# Side-chain substitutions in a minibinder for a Pseudomonas Arc-like domain

The target is an Arc-like DNA binding domain-containing protein from Pseudomonas.

Target sequence: MTTTLDTFVLRLPEDLHLKLKRAAQLNRRSLNSEIVARMARALTEMSTDKLDDGSKLALIRKVIVLENTIAQIKMSAGAD

Starting binder: SGSSSMSELIAIIRAYMELNRRQIRSLEEYLRRLKESGSSEKLIRLVEKAIEQIKEIQKILEKILREAEAQ

All structures and effects described here are model predictions, plausible but unverified by experiment.

## 1. Y16V+E56Y

According to the prediction, Y16V+E56Y bound far worse than the running best, here the starting binder. In the binder's first helix, Y16 had rested against target I35, V36, M39 and V63, whereas valine reached only target L10. In the second helix, Y56 gave up a salt bridge to target K62. The binder also shifted, and either substitution could have been responsible.

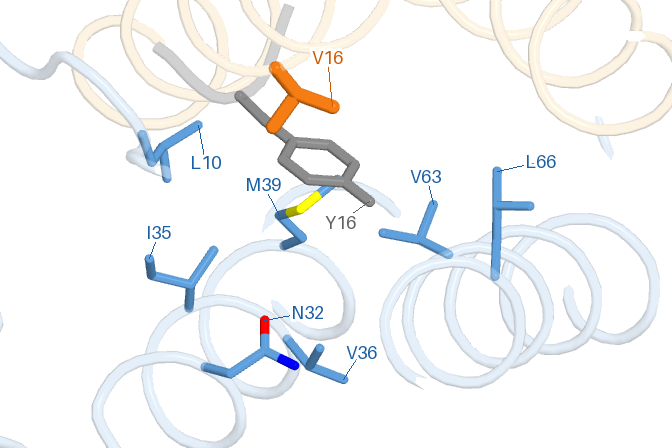
Y16V near target I35, V36, M39 and V63, with the old side chain gray, the new one orange and target residues blue. Each close-up shows one of several predicted models, with close polar atoms joined by dashes; the text goes by what most predictions agree on, which may be fewer bonds.

## 2. I12L+E18Q

One would expect I12L+E18Q to bind more tightly than the running best. Binder I12 had touched target M39, and leucine added L20 and R38, perhaps because it branches farther from the backbone. Binder Q18 met target V9, where glutamate had made no lasting contact. Either could have helped, and both were carried forward.

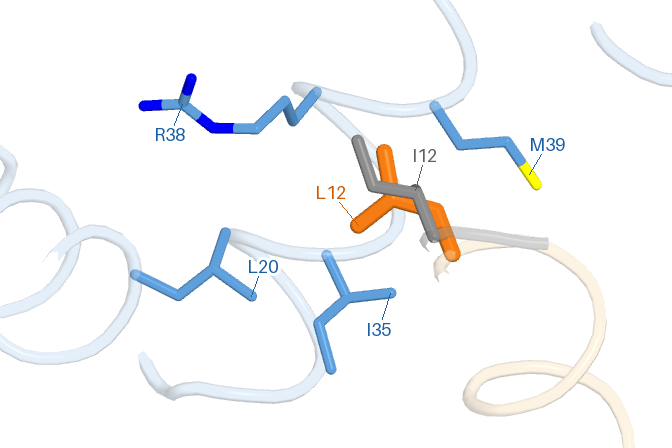
I12L beside target L20, I35, R38 and M39.

## 3. L9A+L43F

For L9A+L43F, computed binding was weaker than for the running best. Binder L9, in the first helix, had lain against target L43 and M46, but alanine only grazed A42 and M46. In the second helix, binder F43 kept target I73 and added S76. The lost hydrophobic bulk at position 9 plausibly outweighed that gain.

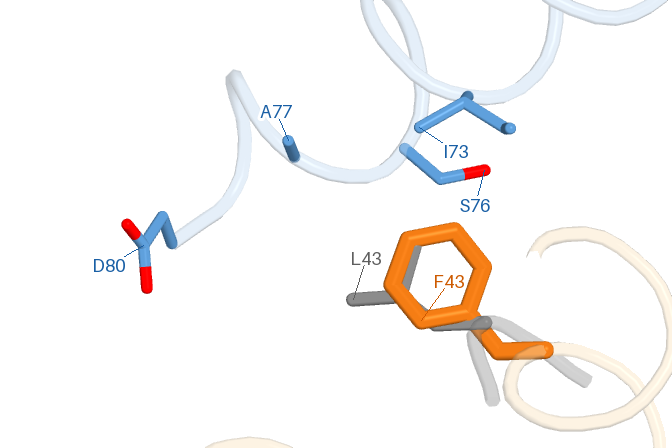
L43F beside target I73, S76 and A77.

## 4. L12I+L19I

The predicted change for L12I+L19I was a decrease in binding. Back as isoleucine, binder residue 12 kept target M39 but lost L20 and R38. Binder L19 had packed against target L10 and N32, while isoleucine merely brushed F8, N32 and I35. These isomers are similarly hydrophobic, so shape was the likely problem.

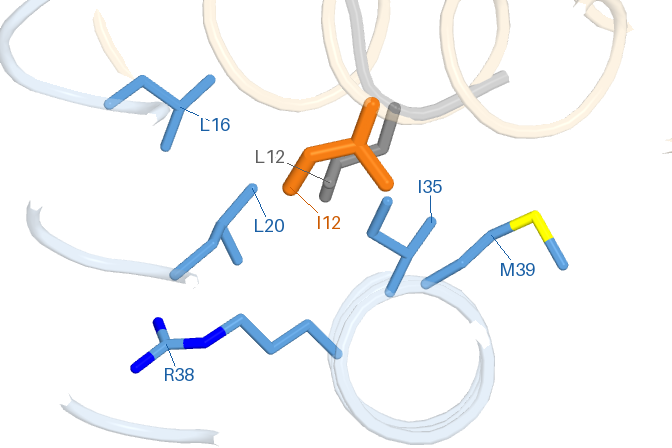
L12I near target L20, R38 and M39.

## 5. L19G+L61N

Binding-wise, L19G+L61N was predicted to be impaired. Binder G19 lost target N32 and scarcely reached L10, and glycine also tends to destabilize helices. In the second helix, binder L61 had sat against target M39 and L59, which polar asparagine hardly touched. Both substitutions removed nonpolar packing, so either could explain the decline.

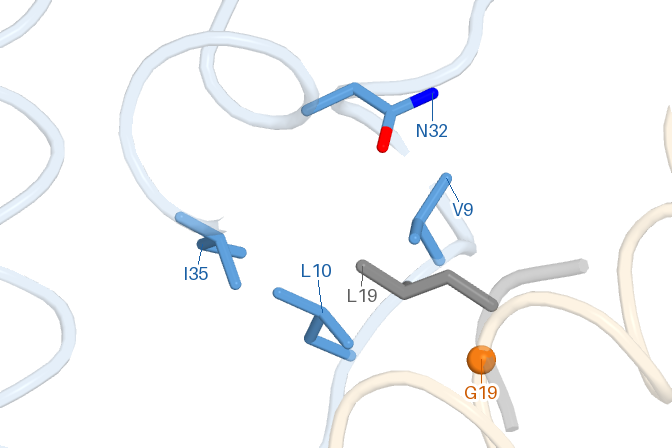
L19G near target L10 and N32.

## 6. I13F+V47M

The model had I13F+V47M binding far worse than the running best. Binder F13 kept target M39 and added L43, while binder M47 stayed on target I73. Elsewhere, binder I60 lost target S55 and A58, and binder L61 lost M39. The larger side chains may have disturbed the fit, though the contacts did not fully explain so large a drop.

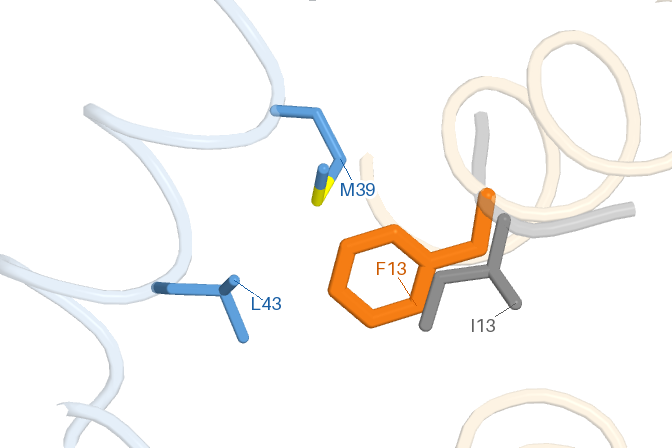
I13F beside target M39 and L43.

## 7. S1F+L9R

S1F+L9R would be expected to bind more weakly than the running best. At the binder's N-terminus, F1 only skimmed target K19. Binder R9 kept target M46, added A42 and formed a salt bridge with E45, but lost L43. Binder L12 also came off target M39. The new charge pair apparently did not make up for the lost hydrophobic packing.

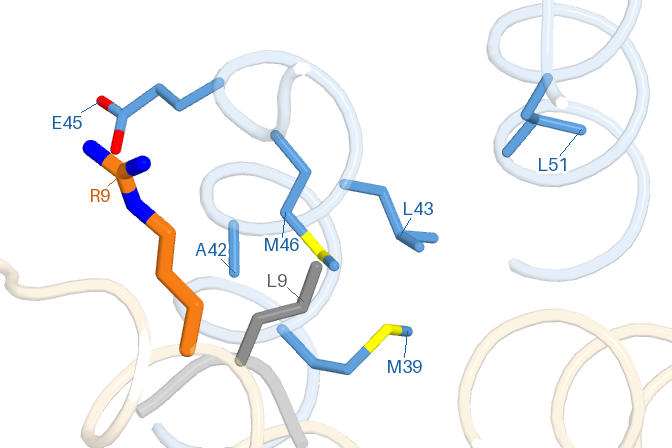
L9R near target A42, L43, E45 and M46.

## 8. L9Y+R25L

Assessed for binding, L9Y+R25L came out below the running best in the model. Binder Y9 held target L43 but lost M46, and binder L12 again left target M39. Binder position 25 had no stable target contact as arginine or leucine. That made the ring's fit at position 9 the likelier cause.

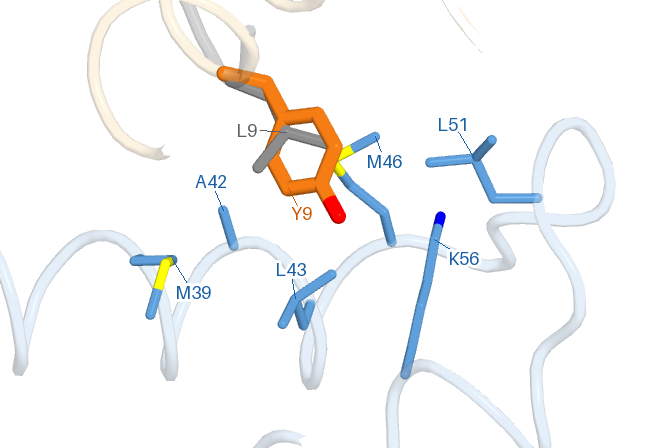
L9Y near target M39, L43 and M46.

## 9. A50V+I57D

A50V+I57D brought a large decrease in predicted binding. Binder I57, in the second helix, had been seated against target K62, V63 and L66, whereas aspartate met only L59. A charge on this largely nonpolar surface was probably costly. Binder V50 pressed on target L66, T69 and I73, which alanine had only grazed, and may have contributed too, since binder Q53 lost its hydrogen bond to target T69.

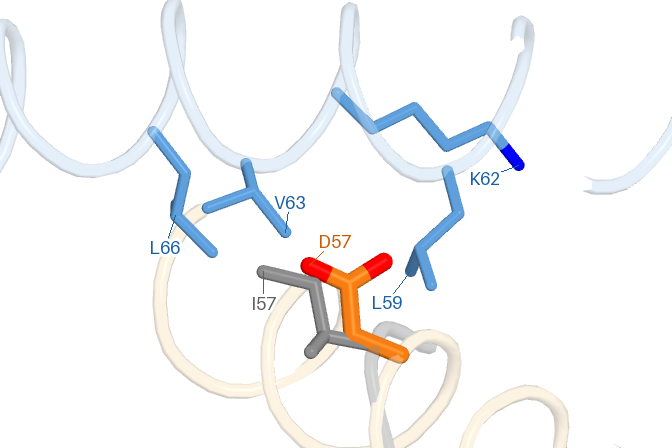
I57D near target L59, K62, V63 and L66.

## 10. Y16N+Q18M

In terms of predicted binding, Y16N+Q18M was about unchanged, and it was not carried forward. Binder N16 lost target V36 and V63 but kept M39 and hydrogen-bonded to N32. Binder M18 touched target V9, as glutamine had. A ring at position 16 therefore seemed dispensable, perhaps because the hydrogen bond, which valine's side chain cannot make, offset the lost packing.

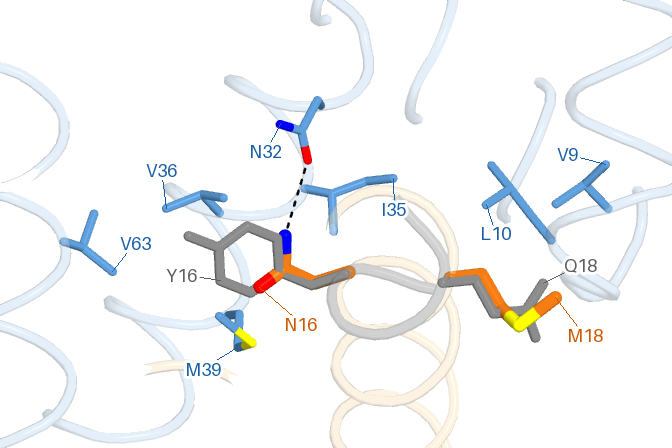
Y16N+Q18M near target V9, N32, V36, M39 and V63.

## 11. L9I+A68D

According to the prediction, L9I+A68D bound worse than the running best. Binder I9 kept target M46 but traded L43 for A42. Near the binder's C-terminus, A68 had lightly touched target L51, and aspartate formed a salt bridge with K50. No replacement for binder L9 had held both target L43 and M46, a possible common cause of those declines, although each came with another substitution.

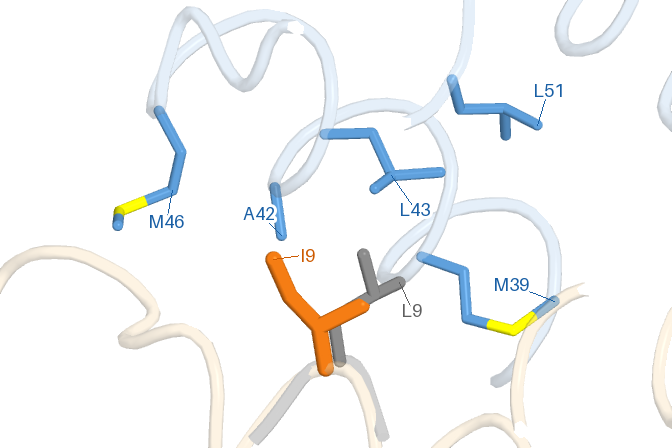
L9I near target A42, L43 and M46.

## 12. A15F+R22Q

One would expect weaker binding from A15F+R22Q than from the running best. Binder A15 had sat against target L12, whereas phenylalanine spread across P13, L16, H17, L20 and I35. Meanwhile, binder L19 lost target L10 and N32, suggesting that the ring displaced useful packing. Binder position 22 made no persistent contact before or after.

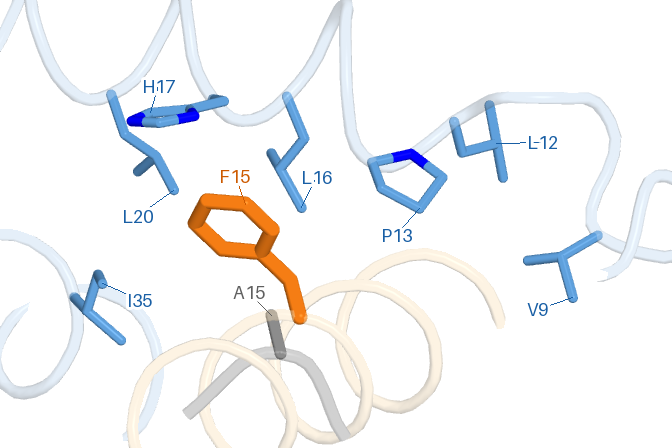
A15F among target L12, P13, L16, H17, L20 and I35.

## 13. S1H+E56Y

The computed binding of S1H+E56Y was about as strong as that of the running best, which stayed in place. Binder H1, like serine, had no steady partner on the target. Binder Y56 lost the salt bridge to target K62 but still lay against that lysine. The bridge thus looked optional, pointing to Y16V as the likelier problem in design 1, though the background differed.

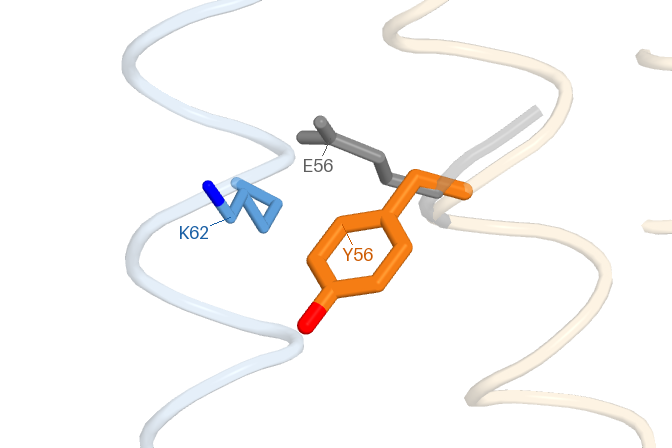
E56Y beside target K62.

## 14. E8D+L46I

Predicted binding showed essentially no change for E8D+L46I, and the pair was not kept. The shorter binder D8 no longer reached target L16. Binder I46 held target I73 but lost Q72, and binder L43 came off I73. These contacts, toward the ends of the interface, apparently mattered little.

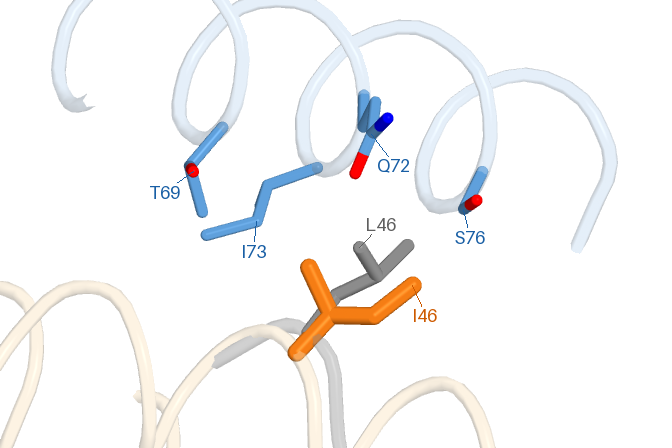
L46I near target Q72 and I73.

## 15. A50L+K63N

Binding-wise, A50L+K63N was severely impaired in the model. Binder L50 pressed against target L66, T69, I70 and I73, while binder L43 lost I73, as it had with V50. A larger residue here may hold the helices apart. However, binder N63 also lost lysine's salt bridge to target D52 and hydrogen bond to S55, so the cause remained ambiguous.

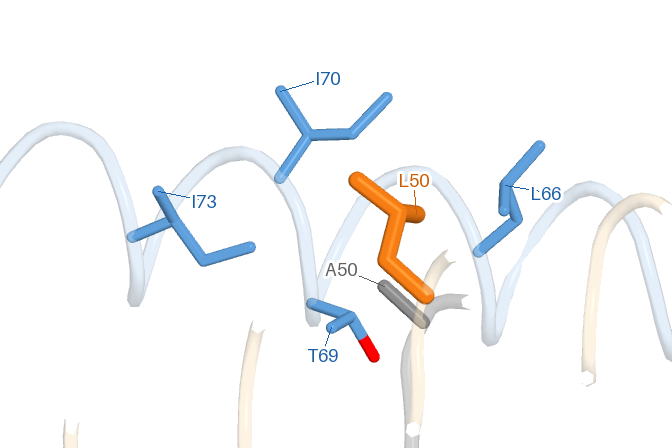
A50L against target L66, T69, I70 and I73.

## 16. S5A+I64L

The prediction had S5A+I64L binding better than the running best, and both substitutions were kept. Binder L64 retained target S55 and exchanged L59 for L51. Binder A5 only brushed target M46, as serine had, but alanine generally favors helices. Elsewhere, binder A11 gained target P13, and binder Q18 gained F8 and R11. Better packing, a steadier helix or both could account for the improvement.

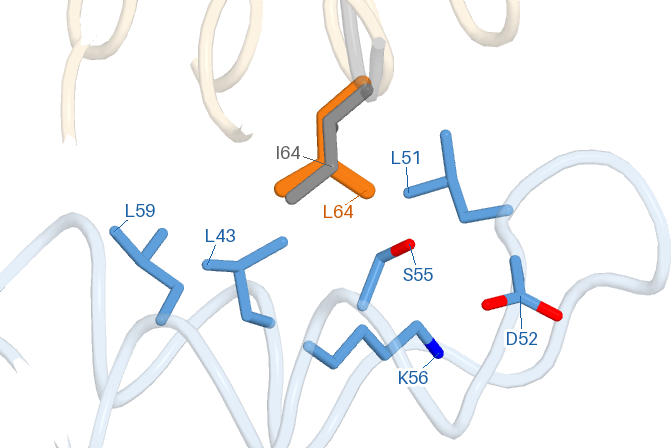
I64L near target L51, S55 and L59.

## The final design and what the target wants

Design 16 was the best overall. It carried S5A+I12L+E18Q+I64L and was predicted to bind far better than the starting binder, with a confidently modelled interface.

Final binder: SGSSAMSELIALIRAYMQLNRRQIRSLEEYLRRLKESGSSEKLIRLVEKAIEQIKEIQKILEKLLREAEAQ

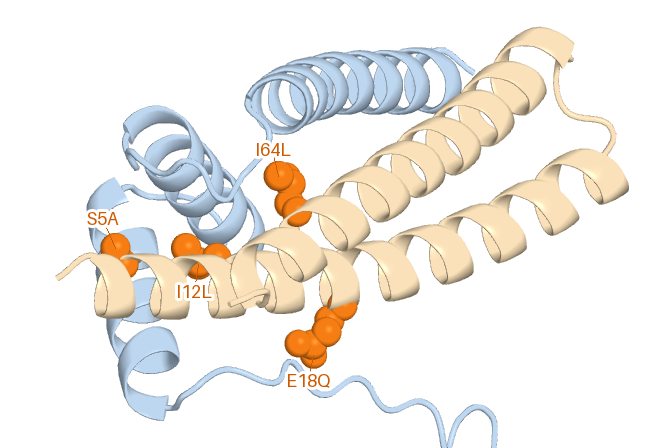
The final complex, with the target pale blue, the binder pale orange and the side chains that differ from the start as orange spheres.

The predictions favored well-fitted aliphatic side chains on both binder helices, although paired substitutions left individual contributions uncertain. On the first helix, that meant L9 against target L43 and M46, L12 against L20, I35, R38 and M39, I13 against M39, and L19 against F8, L10 and N32. On the second, it meant V47 on target I73, I57 on V63 and L66, L61 on M39 and L59, and L64 on L51.

Among polar residues, the preferred design had binder Q18 along the target's F8 to R11 stretch, Q53 hydrogen-bonded to target T69, and K63 paired with target D52 and S55. Binder position 16 accepted tyrosine or a hydrogen-bonding asparagine, and positions 8, 46 and 56 tolerated the replacements tried.

The predictions argued for keeping alanine at binder positions 15 and 50, and against extra bulk at 13 and 47, valine at 16, polar residues at 57 and 61, or replacing leucine at 9, 12 and 19. Added contacts and new salt bridges were generally not favored when they came at the expense of existing hydrophobic packing.